Designing a helical minibinder against a SiaC family domain

The chemical problem here is to cover a greasy patch while accommodating the charges around it. The target, a SiaC family regulatory phosphoprotein domain-containing protein from Bacteroidota, presents a largely helical surface where leucines and a methionine lie among lysine, arginine and glutamate side chains. Every structure and binding outcome described here is a computational prediction, not a measurement.

Target sequence: MEKILFIEETEETPLIKLDSESGLMEISGRSLPENASSFFEPVHKWLSDYLSNPAINTTMHLKLEYFNSSSAKQIMQIILLFEQLHLKSNNVKILWFYSQTDELIESRGRELKNLVNIPFELTQF

Starting binder: DDLLLKMIEAVLERAEEKSKDSDDDDDDDDDDDDDYLFLLLMILERAEFLISIYLEELDEKGIDPEEFEIIISLYEYAKKKFEELSQ

Predicted complex (target, then binder):
């Protein structure tokens, strides 16, 4: 497992930065990949290894400007992986970022928060 | 337990709201449908995750058949509604 997984953002795919030493993780930008399963596959593999030996504190920053349905499925799967860490008494938290002017992203965060058993904070920027 | 109840309540509350809105046949149906489609999709993912966990644990712990059947029913309901609204 690499210490850091980094994928540069494009107009249609998000920035991904996962850091195993700090436990600080980020997915941000727009997510419209042609094949969401293929785009997110390295993220799932990296996180699977990370779950075996996680940092003391894990924080995932989700700062999405837009995402399609196939990306939503991948994001939920990722959140559920972090939920497993939390249920094992690890310190895990999700921060969902939304702009004041983006009611849709805020609404999506509130729906996800209601469907998961993990510290999940809606953070306005 | 608490999560399963929250999922059921979210689906039932939205189904009740759609029934009232379709009686009036007014404008903003598209926005409500998008929100409901997102909810259904997330419920499908959540239910699939729970099903896979229960199946992995089948030989070790003995699955509560009543909880498992409720999750399957919710999955089938959400899948049906998602397919109806997304067409």
């Amino acid at each position: 497992m690499e210490k850091i997984l980094f994928i540069e953002e494009t107009e249609e795919t998000p920035l991904i930065k996962l850091d195993s030493e700090s436990g600080l993780m980020e997915i941000s930008g727009r997510s419209l990949p042609e094949n969401a399963s293929s785009f997110f596959e390295p993220v799932h593999k990296w996180l699977s290894d990370y779950l075996s030996n996680p940092a003391i504190n894990t924080t995932m920053h989700l700062k999405l400007e837009y995402f399609n349905s196939s990306s939503a499925k991948q994001i939920m799967q990722i959140i559920l992986l972090f939920e497993q860490l939390h249920l094992k008494s690890n310190n895990v938290k999700i921060l969902w970022f939304y702009s004041q002017t983006d009611e849709l992203i805020e609404s999506r965060g509130r729906e996800l928060k209601n469907l998961v058993n993990i510290p999940f904070e809606l953070t306005q920027f | 337990d608490d999560l399963l109840l929250k999922m059921i309540e979210a689906v039932l509350e939205r189904a009740e709201e759609k029934s009232k809105d379709s009686d009036d046949d007014d404008d903003d149906d598209d926005d409500d449908d998008d929100d409901y489609l997102f909810l259904l999709l997330m419920i499908l993912e959540r239910a699939e995750f729970l099903i896979s966990i229960y199946l992995e644990e089948l030989d070790e712990k003995g699955i509560d058949p009543e909880e498992f059947e409720i999750i399957i029913s919710l999955y089938e309901y959400a899948k049906k509604k998602f397919e109806e609204l997304s067409q």

The starting design, our first baseline, lays its second helix across the site. Binder F38 and M42 pack around target A72 and L112, while binder R14, D35, E45 and R46 pair with target E111, R108, K73 and E83, respectively. Mutations always refer to the binder, and each variant is built on and compared with the current baseline.

I43F, in helix 2, is predicted to diminish binding. The isoleucine rests against target L115, whereas the phenylalanine only grazes it. Binder L39 picks up L115 as binder L3 lets go, suggesting that the ring shifts the local packing without fitting well itself.

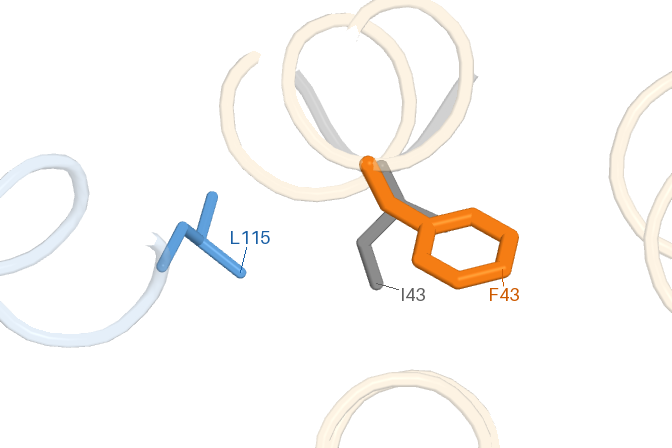
I43F beside target L115, with the old side chain in gray, the new one in orange and target residues in blue. The close-ups each come from a single predicted structure, whose polar contacts are dashed; the description keeps to bonds found in a majority of the models.

For F49Q with P65K, the predicted effect is positive. In helix 2, glutamine keeps the phenylalanine's contact with target L80 but gives up Q84, while position 65 in helix 3 stays off the target. A polar side chain may suit this edge, but neither mutation is tested alone, and the contacts do not explain the gain. This pair becomes the baseline.

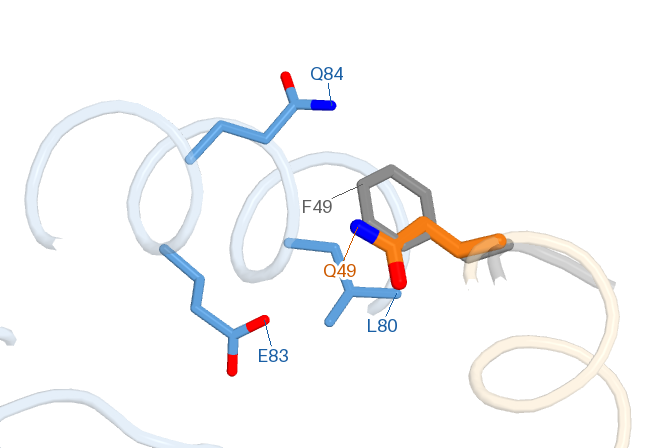
F49Q with target L80, E83 and Q84.

L41E is computed to be unfavorable. The helix 2 leucine packs against target S69 and K73. Glutamate hydrogen bonds to S69 and still touches K73, but forms no salt bridge with it. Probably the hydrogen bond does not repay the cost of partly burying a charge.

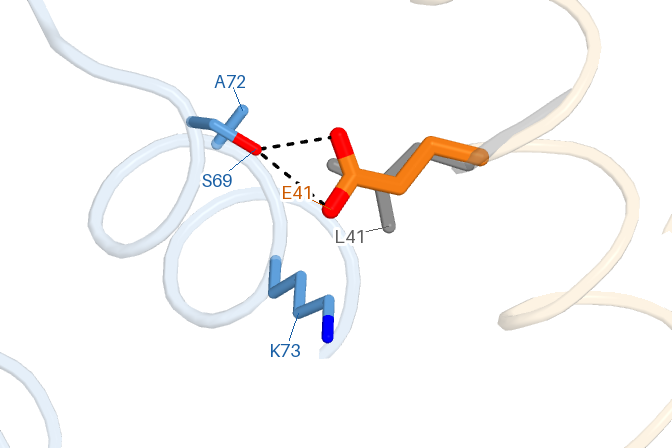
L41E with target S69, A72 and K73.

L3N together with D35Q has a negative predicted effect. In helix 1, asparagine abandons the leucine's contact with target L115. In helix 2, D35 only brushes target L104 in this baseline, whereas glutamine packs against it and hydrogen bonds to S107 and R108. The lost hydrophobic contact may outweigh these additions, though the mutations cannot be separated.

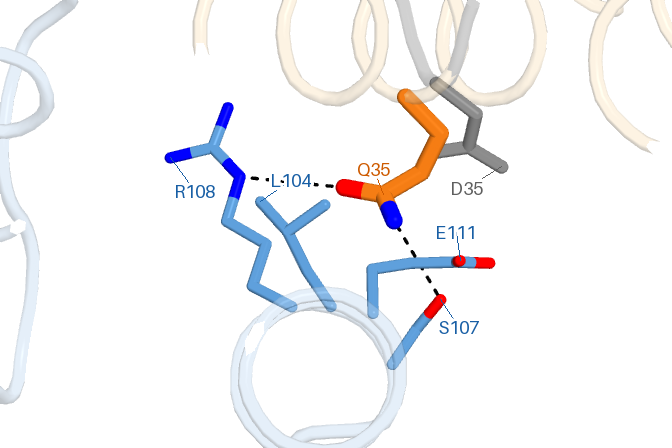
D35Q with target L104, S107, R108 and E111.

Combining K6L, M42Q and E45N is predicted to diminish binding sharply. The binder adopts a different pose. Position 42 leaves target A72, M76 and L112 for L87, position 45 loses K73, M76 and Q77, and L6 lands on M76, where the lysine only skimmed N114. Replacing the central methionine with a polar amide is a plausible cause, but it is not isolated.

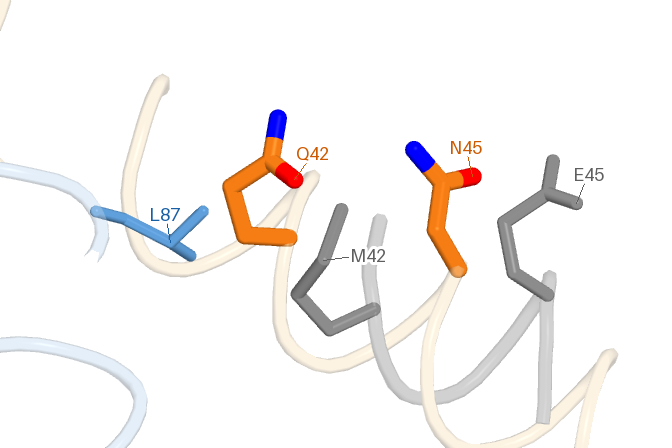
M42Q and E45N with target L87, the old binder laid onto the new pose.

V11T, in helix 1, is computed to be unfavorable. Threonine reaches target L115, which valine does not steadily touch, and binder M42 also gains L115 while binder L3 loses it. This exchange offers no clear explanation for the decline.

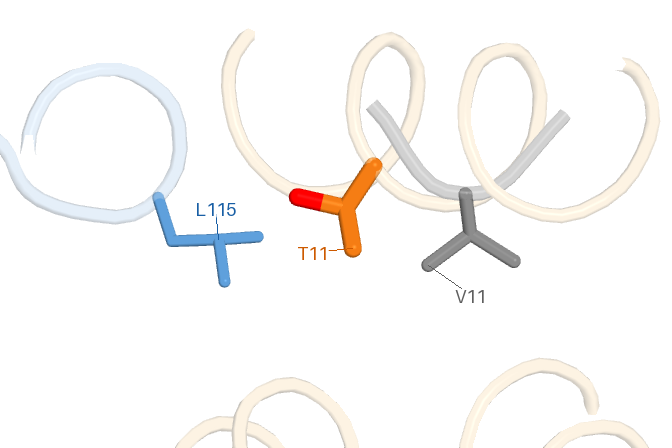
V11T with target L115, the old binder laid onto the new pose.

With L3N, F38Y and L41E, the predicted effect is strongly negative. The binder cannot be placed with confidence, so there are no new contacts to interpret. In the baseline, F38 nestles among target F67, A72, R108, E111 and L112, where an added hydroxyl might be hard to bury. However, both accompanying mutations also appear in earlier unfavorable variants.

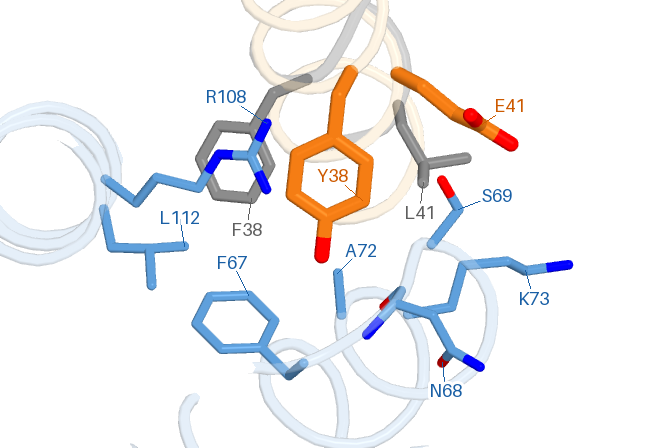
F38Y and L41E laid onto the earlier design's pose, with target residues including F67, S69, A72, K73 and L112.

E45V is predicted to boost binding. Valine preserves the glutamate's packing against target K73 and M76 and gives up its hydrogen bond to Q77, while binder D35 regains its salt bridge to target R108. A compact nonpolar group likely suits the methionine and the lysine's aliphatic stem better than a carboxylate does. V45 joins the baseline.

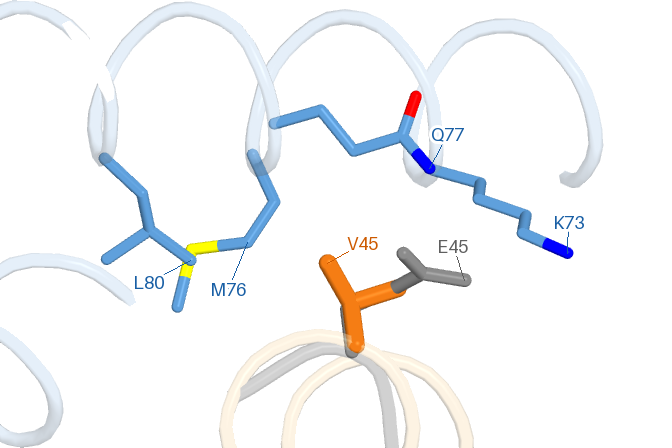
E45V with target K73, M76, Q77 and L80.

The combination of V11T, L39M and K61Q is computed to be favorable. T11 again meets target L115, and M39 in helix 2 packs against target E111, which leucine scarcely reaches. In the loop after that helix, K61 has no lasting partner, but glutamine hydrogen bonds to target E83 and lies against L87.

The neighborhood rearranges too: binder M7 gains target V116 and binder R46 hydrogen bonds to the L115 backbone, while binder L3 and I43 leave L115. Since V11T alone is unfavorable in an earlier baseline, the benefit may come from its companions or the altered context. All three mutations are carried forward.

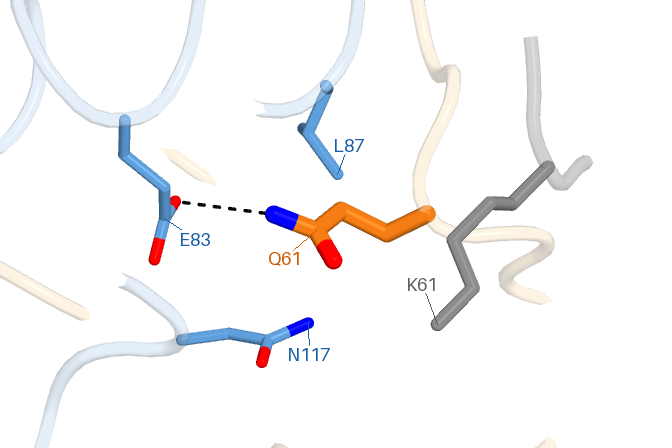
K61Q with target E83, L87 and N117.

D30P with E66D is predicted to weaken binding greatly. Neither position holds a target contact before or after, yet the binder loop disengages, with E60 leaving target K88 and Q61 leaving E83 and L87. The effect is presumably indirect. Proline could distort helix 2, and aspartate is a poorer helix former than glutamate in helix 3.

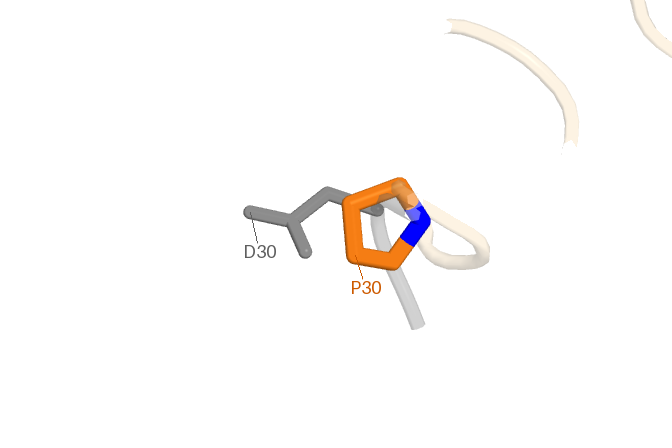
D30P, with no target residue close enough to be drawn.

For I8V, D25N and D35A together, the predicted effect is negative. Alanine removes the salt bridge to target R108, V8 loses the isoleucine's slight touch on target L115, and loop position 25 remains unengaged. Binder M7 and T11 also lose contacts with target V116 and L115, respectively, so a shift of helix 1 could be responsible.

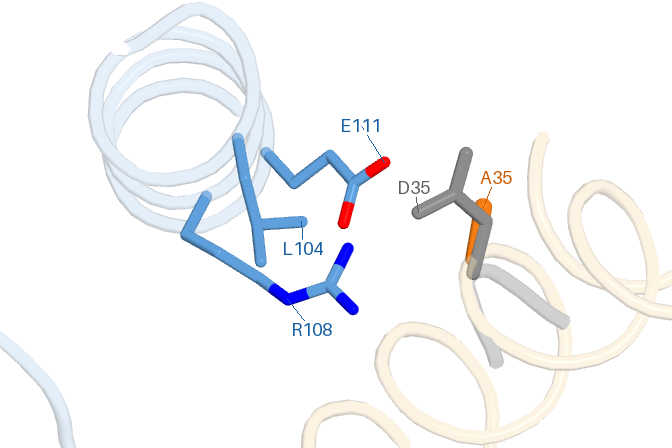
D35A with target L104, R108 and E111.

M39F, R46K and Q61W are computed to be highly unfavorable as a set. F39 loses the methionine's contact with target E111. K46 retains L80 and the salt bridge to target E83, but loses M76 and L115, including the backbone hydrogen bond. W61 covers E83 and L87 without glutamine's hydrogen bond. Arginine's reach and multiple donors may matter here, although any of the three changes could contribute.

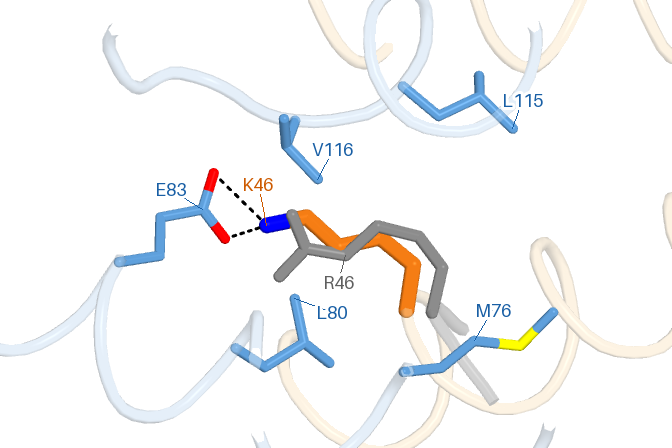
R46K with target M76, L80, E83, L115 and V116.

M7A with E17R leaves predicted binding essentially unchanged, and the baseline stays. Alanine gives up the methionine's packing on target L115 and V116, while position 17, also in helix 1, remains out of contact. The M7 contacts therefore look dispensable, unless R17 compensates indirectly.

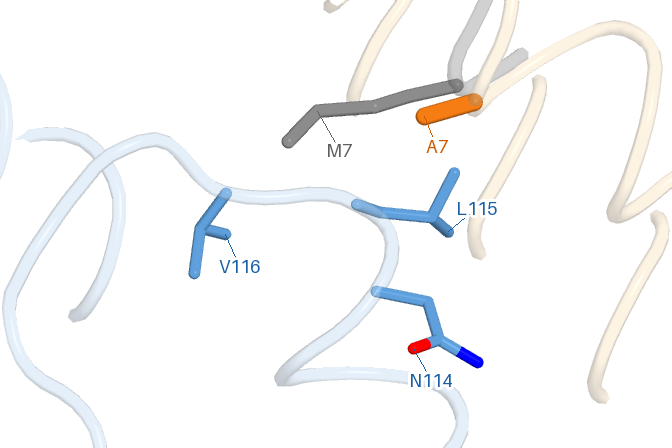
M7A with target N114, L115 and V116.

R14T with R46Y has a large negative predicted effect. Threonine drops the helix 1 salt bridge to target E111, and binder D35 now sits near that like charge. Tyrosine retains packing on target M76, L80 and L115, but trades the E83 salt bridge for a hydrogen bond and loses the bond to the L115 backbone. Binder E60 and Q61 disengage as well. Packing alone apparently cannot replace this pair of arginines.

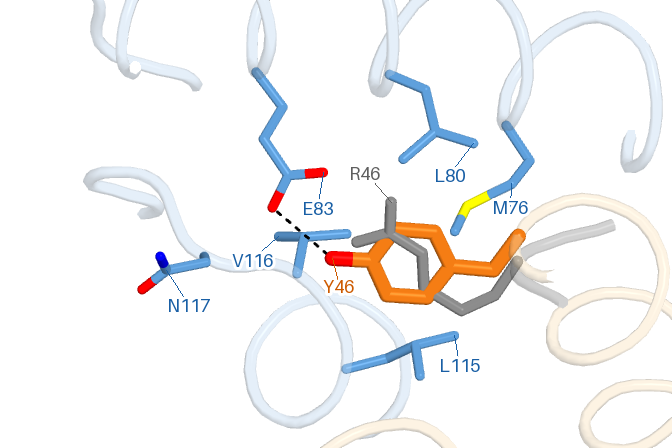
R46Y with target residues including M76, L80, E83 and L115.

M7V with E60R is predicted to diminish binding severely. Valine loses target L115 and V116, R60 loses the glutamate's contact with target K88, and neighboring Q61 releases target E83 and L87. Because alanine at position 7 appears tolerated, the likelier cause is the charge reversal near K88, which could push the loop away.

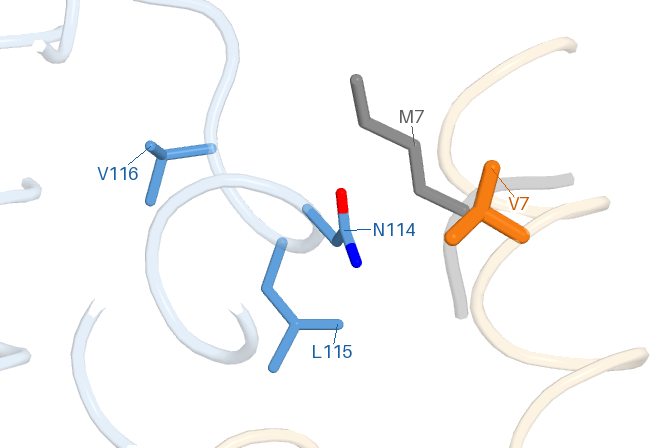
M7V with target N114, L115 and V116.

D35A, E56A and E83D together are computed to be about neutral, so none is adopted. Binder positions 56 in helix 2 and 83 in helix 3 make no steady contact either way. Alanine again removes the salt bridge to target R108, suggesting that this pairing is optional and does not by itself explain the earlier decline with D35A.

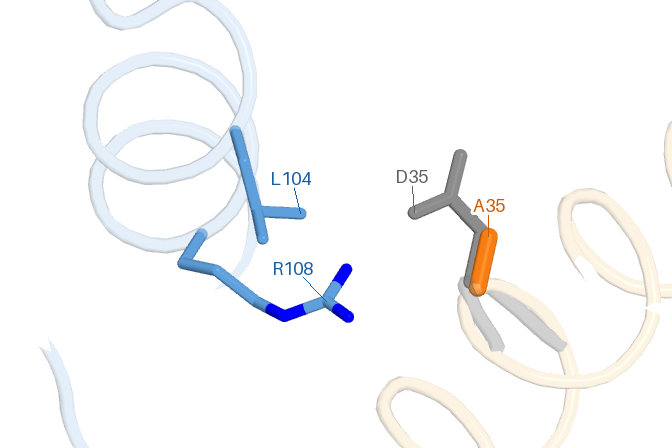
D35A with target L104 and R108.

The best design carries V11T, L39M, E45V, F49Q, K61Q and P65K. Its predicted binding is far better than that of the start, and its interface is modelled with confidence.

Final binder: DDLLLKMIEATLERAEEKSKDSDDDDDDDDDDDDDYLFMLLMILVRAEQLISIYLEELDEQGIDKEEFEIIISLYEYAKKKFEELSQ

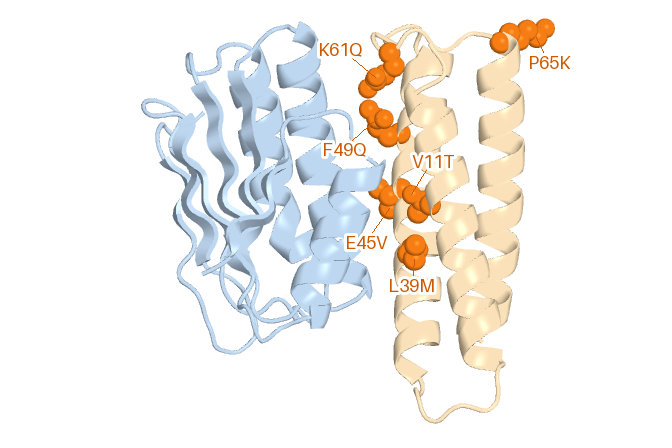
The whole final complex, with the target in pale blue, the binder in pale orange and side chains that differ from the start as orange spheres.

For this target, the predictions favor a nonpolar face on helix 2: binder F38 and M42 over target A72 and L112, L41 against S69, and a small hydrophobic V45 against K73 and M76. Around that face, they favor binder R14 paired with target E111, and R46 linking target E83 to the L115 backbone. The best design also has a flexible M39 beside E111, a polar Q49 at L80, and a loop that places acidic E60 near K88 and the Q61 amide on E83. Binder M7 and D35 appear less demanding.

The predictions argue against glutamate at 41 and phenylalanine at 43. More tentatively, because these changes come in groups, they disfavor added polarity at 38 or 42, replacing the arginines at 14 and 46, a positive charge at 60, and proline early in helix 2.